Researcher: The target is a DUF2553 family protein from Xylanibacillus composti, possibly one domain of it: MQIHIEQASMERTEDKRFVGKVYVRVEGHKQPYEIIVDSKNMKDWGYALYFQRDSGPEEEIDALDAYIDEHEDVFERIVQAAKDAYQEGKERD

The starting binder is a nanobody, numbered sequentially along its chain: QVKLEESGGGSVQAGGSLRLSCAASGHIHPLSYVGWFRQVPGKEREGVARILVITGSTWYADSVRDRFTISQDNAKNTVYLQMNSLKLEDTAIYYCTLELYYSRSGAGRYEVWGQGTQVTVSS

Co-folded model of the target and the binder:
Amino acid sequence: MQIHIEQASMERTEDKRFVGKVYVRVEGHKQPYEIIVDSKNMKDWGYALYFQRDSGPEEEIDALDAYIDEHEDVFERIVQAAKDAYQEGKERD
Amino acid sequence: QVKLEESGGGSVQAGGSLRLSCAASGHIHPLSYVGWFRQVPGKEREGVARILVITGSTWYADSVRDRFTISQDNAKNTVYLQMNSLKLEDTAIYYCTLELYYSRSGAGRYEVWGQGTQVTVSS
């Protein structure tokens, strides 16, 4: 599965949680995705997976979810994109 | 189990405004989206707007961007849809939705839908 990270951002909420938003496109899939990652400590990450805009085939989003769950390097790449965006935001401010 | 209760629908002339409310009973996971879909009879449901509970980040369909505003009041566990500059094509049944597709230890889609509230825009 070829996953392209299109855009990433991260913010810290008022309750001190880190929340990243990562837009991804999968080659051959009909719709792009939004992945929300969260952590209190920048070490332990959860995620939620959504279609970015219009709903696409349910079997495609389920396949992406399984792929991320099976491939820790892919998940780490997604989280790192959000972390990098957060650091860039701090350096500008 | 979370339940969603919609209110605020009704009839209005084109160019007018309405405000829909969606009150949730029960706990909402912070990574959930709460939002609105609409359906014109004989057509498929379409997404209108949604808000990510934990951050307040919003999304809008192109057809409603700049006319509709979604917001939340976490103290009341309620989401609002302010609909301005209403057009005839906005006539539909509006459904409040809660979505969570949360995975790391197992796949599952969690969806809750309200009963729907009618919005009718007349000329």

Where does it sit?

Modeller: CDR1 and CDR2 lie on the target's strands, around V19, I36 and Y50. CDR3 follows the target strand containing L49 and reaches helices bearing acidic E58, D62 and E72. All structures and binding effects here are computed, not measured, and may be mistaken.

Researcher: What do S32K and Y33F do in CDR1?

Modeller: Predicted affinity decreases sharply, and the model cannot place the binder reliably. S32 only grazed target Y50, while Y33 rested against it and hydrogen-bonded to target E34. Phenylalanine lacks that hydroxyl, but the longer, charged lysine could also be responsible.

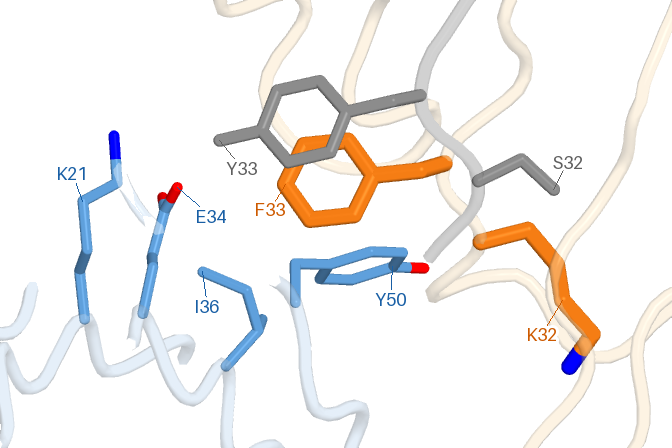
S32K and Y33F near target E34 and Y50, with old side chains gray, new ones orange and target residues blue. The close-ups each come from a single predicted structure, whose polar contacts are dashed; a bond that most other predictions lack is treated as absent in the text.

Researcher: And Y33V alone?

Modeller: It is predicted to be harmful. Valine still touches target Y50 but loses both packing and hydrogen bonding with target E34, suggesting that tyrosine's reach and hydroxyl matter.

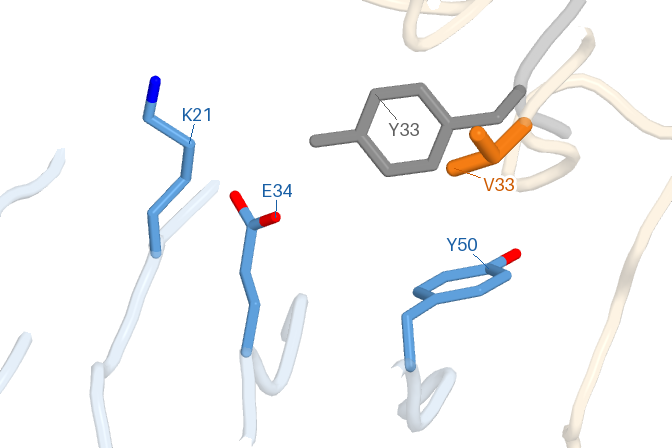
Y33V beside target K21, E34 and Y50.

Researcher: What about R50W in CDR2 with Y102L in CDR3?

Modeller: Predicted affinity is essentially unchanged. Tryptophan gives up arginine's hydrogen bonds to the backbone of target F51 and Q52, and either residue at 102 only brushes the target. Those bonds may be dispensable, or offset by gains elsewhere. Neither edit is kept.

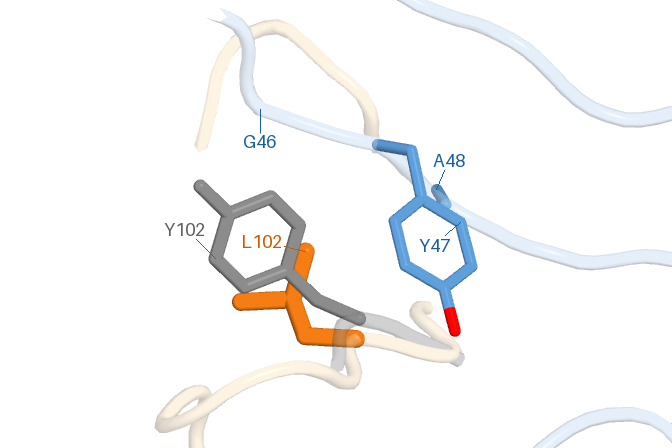
Y102L near target G46, Y47 and A48.

Researcher: How do Y101G and S105R fare in CDR3?

Modeller: This design is more likely to bind, by the model, and becomes the best design so far. Glycine gives up tyrosine's contacts with target L49, I61 and D62 but hydrogen-bonds through its backbone to target Y50, while binder Y102 takes over the backbone pairing with L49. Unlike the unengaged serine, R105 forms salt bridges with target D69 and E72. Either edit could supply the gain.

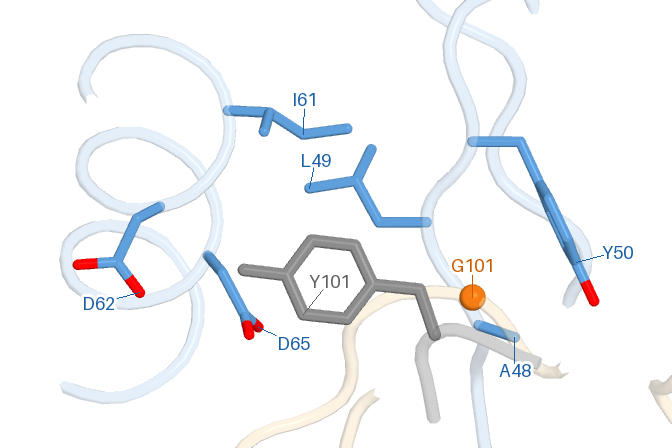
Y101G beside target L49, Y50, I61 and D62.

Researcher: From there, G101L?

Modeller: Predicted affinity decreases steeply. Leucine nestles against target L49 and I61 and takes the L49 backbone pairing from binder Y102, but glycine's bond to target Y50 disappears. The loop may need glycine's small size or flexibility more than added packing.

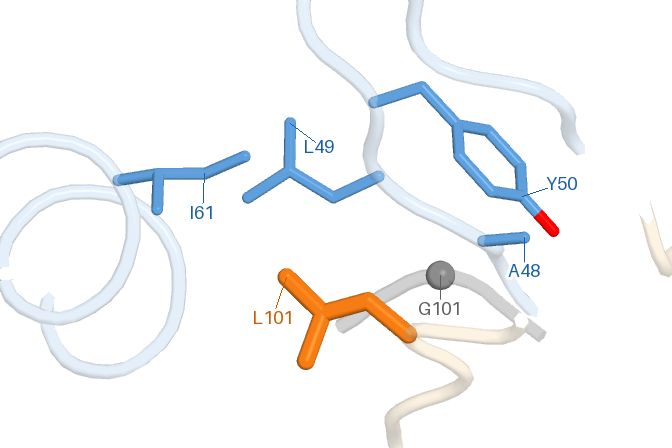
G101L near target L49, Y50 and I61.

Researcher: And next door, L100N?

Modeller: Predicted affinity increases, making this the best design so far. Both side chains only skim the target, so the benefit is probably indirect. The loop's contacts rearrange: G101 now pairs with target L49's backbone, and S103 hydrogen-bonds to target D65. Binder R105 is left just grazing target D69.

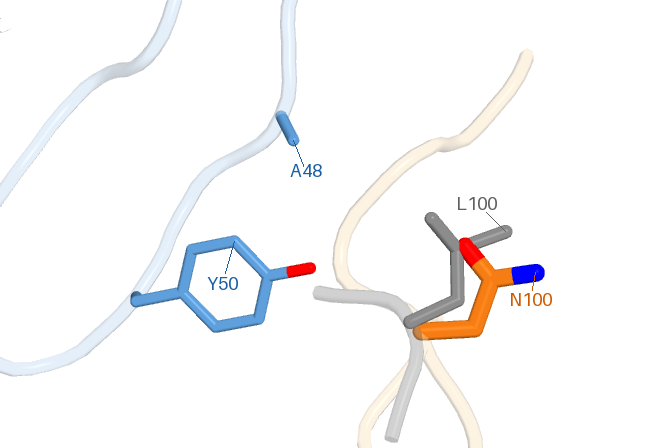
L100N near target A48 and Y50.

Researcher: What follows from S57I in CDR2 with R105S?

Modeller: The pair is predicted to be very harmful. Isoleucine cannot make serine's hydrogen bond to target K21, and S105 removes a positive charge near an acidic helix. Either loss could matter.

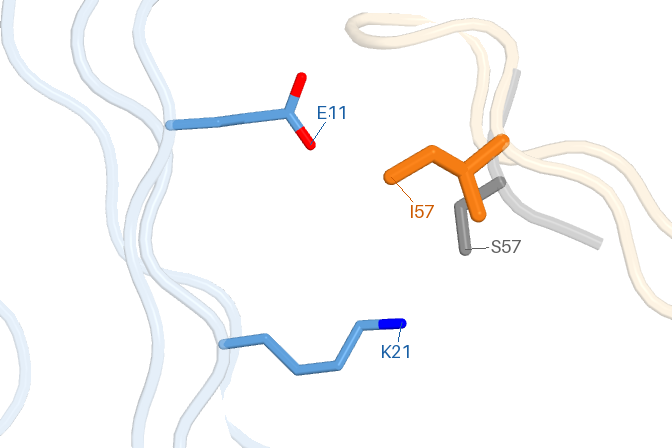
S57I beside target E11 and K21.

Researcher: What does G101L do now that N100 is present?

Modeller: Binding becomes much less likely, by the model. Leucine touches target L49 and Y50, but glycine's backbone-mediated hydrogen bonds to both are lost. Bulk here seems to disturb the loop's fit along the strand.

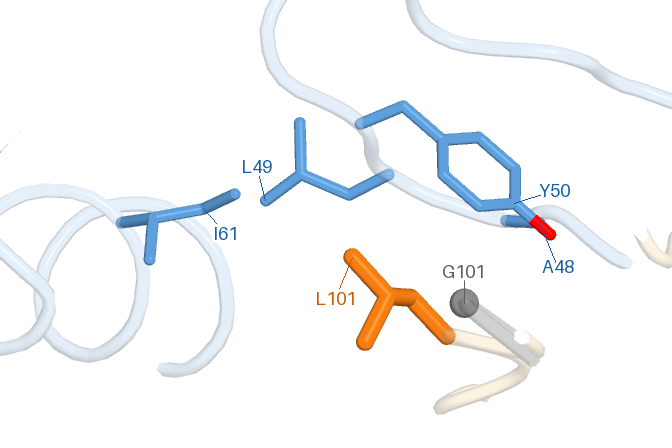
G101L among target A48, L49, Y50 and I61.

Researcher: And G101R with R105I?

Modeller: There is a large decrease in predicted affinity. R101 keeps glycine's hydrogen bonds and adds packing and a salt bridge to target E58, while I105 is out of contact. The local contacts don't explain the drop; losing glycine's flexibility or the charge at 105 might.

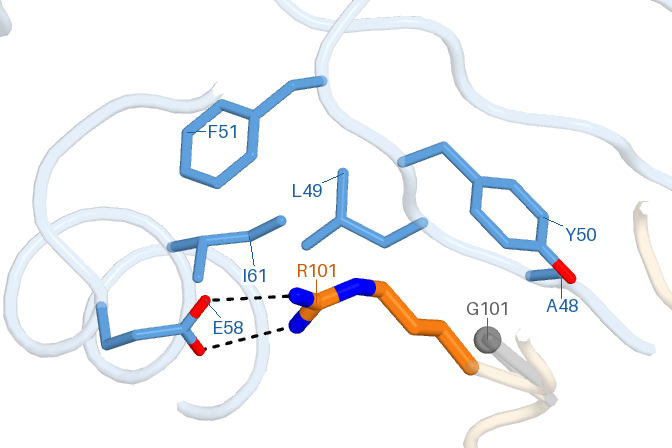
G101R near target L49, Y50, E58 and I61.

Researcher: G101F by itself?

Modeller: The model rates it strongly harmful. The ring leans on target A48 and Y50, but glycine's hydrogen bonds go, as do binder S103's bond to target D65 and binder R109's salt bridge to target D62. The ring probably displaces the loop.

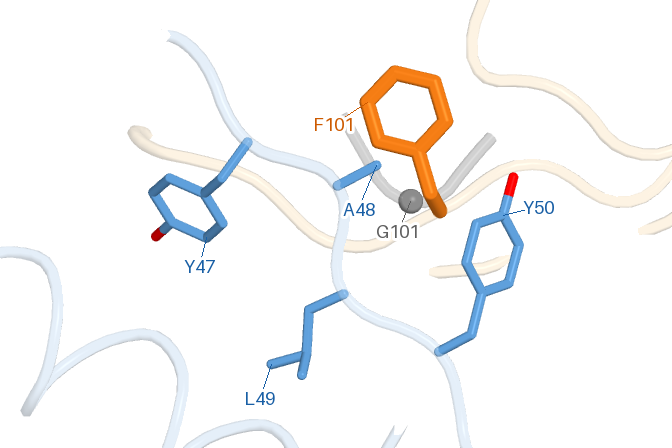
G101F beside target Y47, A48, L49 and Y50.

Researcher: How about Y33P with G106A in CDR3?

Modeller: The design is far less likely to bind, by the model, and has no dependable docked position. Proline cannot reproduce tyrosine's contacts with target E34, I36 and Y50. G106 had no stable contact, though alanine might restrict the loop.

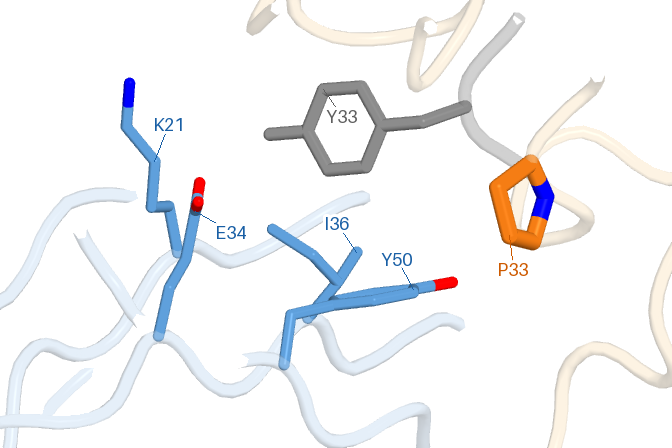
Y33P near target E34, I36 and Y50.

Researcher: L52F in CDR2 with Y102L?

Modeller: Predicted affinity decreases greatly. Phenylalanine keeps leucine's contact with target I36 and adds target K21, but binder L31, Y33 and E99 each lose an interaction. Position 102 remains peripheral. Crowding by the ring is plausible, though the edits aren't separated.

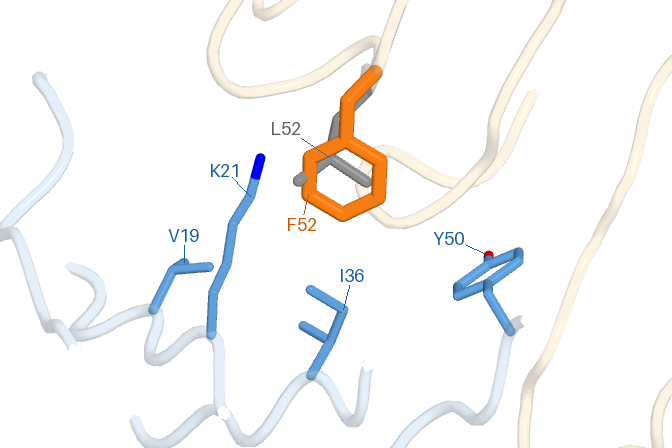
L52F beside target V19, K21 and I36.

Researcher: And Y102L with R105K?

Modeller: Together they are predicted to be harmful. L102 hardly touches the target, and lysine forms a salt bridge with target D69, which arginine only grazed. However, binder S103 and R109 both lose their bonds to target D65, perhaps outweighing that gain.

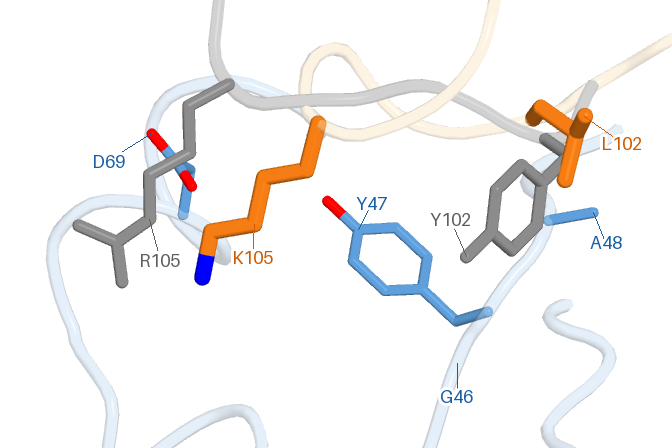
Y102L and R105K near target Y47, A48 and D69.

Researcher: What happens with L31G in CDR1 plus G101F?

Modeller: Binding is far less likely, by the model, which finds no convincing arrangement. Glycine removes the side chain that lay against target D38, Y47 and A48. Since G101F is already damaging alone, L31G's share is unknown.

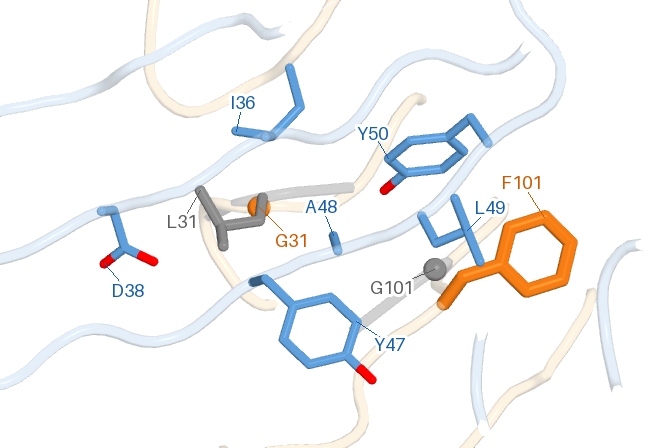
L31G and G101F near target D38, Y47, A48 and Y50.

Researcher: And G101F with S103L?

Modeller: Predicted affinity again decreases sharply. Both new side chains touch target A48, replacing hydrogen bonds to target L49, Y50 and D65. Binder R109 also loses its salt bridges to target D62 and D65. The added hydrophobic contact apparently cannot compensate.

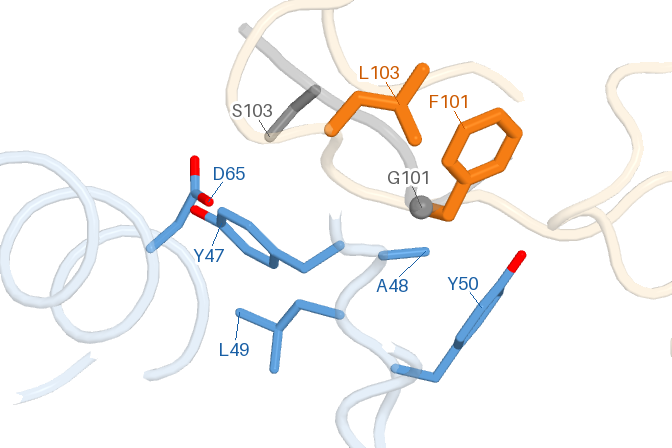
G101F and S103L near target A48, Y50 and D65.

Researcher: What of T55L in CDR2 with E99Q in CDR3?

Modeller: They are predicted to be helpful, and give the best design so far. Leucine keeps threonine's contacts with target E11 and V19, offering more nonpolar surface. Glutamine preserves the backbone-mediated bond to target Y50 while removing a negative charge, which may suit this acidic target. Framework residue G47 also gains a hydrogen bond to target D54. Neither edit can be credited alone.

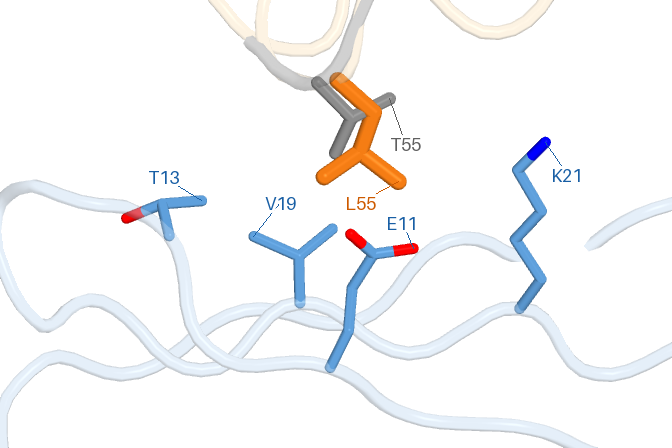
T55L beside target E11, T13, V19 and K21.

Researcher: Then P30D in CDR1?

Modeller: It is predicted to be harmless, without a clear benefit, and is not kept. Aspartate makes a salt bridge with target R17 where proline had no lasting contact, but binder L52 loses touch with target I36. The two may cancel.

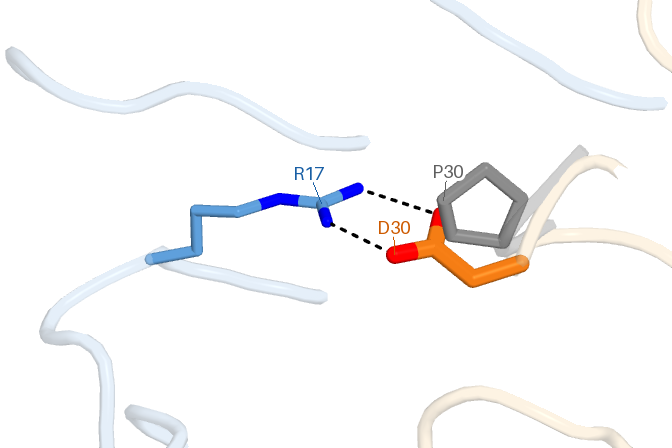
P30D near target R17.

Researcher: I54Y in CDR2 with R105D?

Modeller: A large decrease in predicted affinity follows. Tyrosine loses isoleucine's contact with target V19, and binder S103 stops pairing with target Y47's backbone. D105 makes no stable contact and may be repelled by the acidic helix. Both edits are suspects.

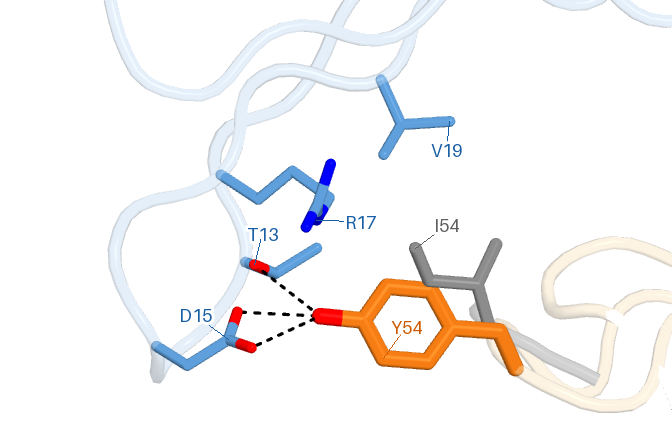
I54Y near target T13, R17 and V19.

Researcher: And V53I in CDR2?

Modeller: Predicted affinity holds about steady. Neither side chain engages the target consistently, so the extra carbon probably has little to do. Valine stays.

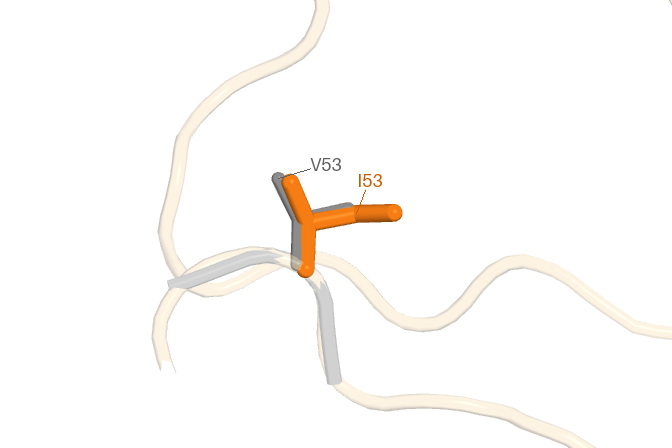
V53I, with no target residue close enough to be drawn.

Researcher: Which design is best overall?

Modeller: The one carrying T55L, E99Q, L100N, Y101G and S105R. It has a confidently modelled interface and is predicted to be far more likely to bind than the start: QVKLEESGGGSVQAGGSLRLSCAASGHIHPLSYVGWFRQVPGKEREGVARILVILGSTWYADSVRDRFTISQDNAKNTVYLQMNSLKLEDTAIYYCTLQNGYSRRGAGRYEVWGQGTQVTVSS

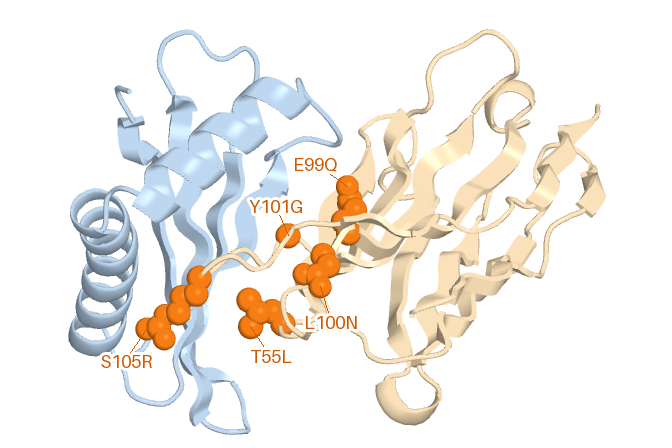
The final complex, with the target pale blue, the binder pale orange and changed side chains as orange spheres.

Researcher: So what does this target want from a binder?

Modeller: The predictions favor a CDR3 lying close along the target strand from Y47 to Y50. That means glycine at binder 101, asparagine over leucine at 100, and probably a small hydrogen-bonding serine at 103. Binder R104 and R109 supply salt bridges to target E72, D62 and D65. Arginine at 105 and neutral glutamine at 99 fit that acidic setting, though neither is tested alone.

On the strands, the predictions favor tyrosine at binder 33 for target E34 and Y50. Less certainly, they favor aliphatic side chains at 31, 52, 54 and 55, covering target A48, I36 and V19, and serine at 57 for target K21. They argue against bulk at 101, shrinking Y33, and possibly aromatic rings at 52 and 54 or an acid at 105. A new salt bridge or packing contact is no assurance of higher predicted affinity, especially when neighboring contacts are lost.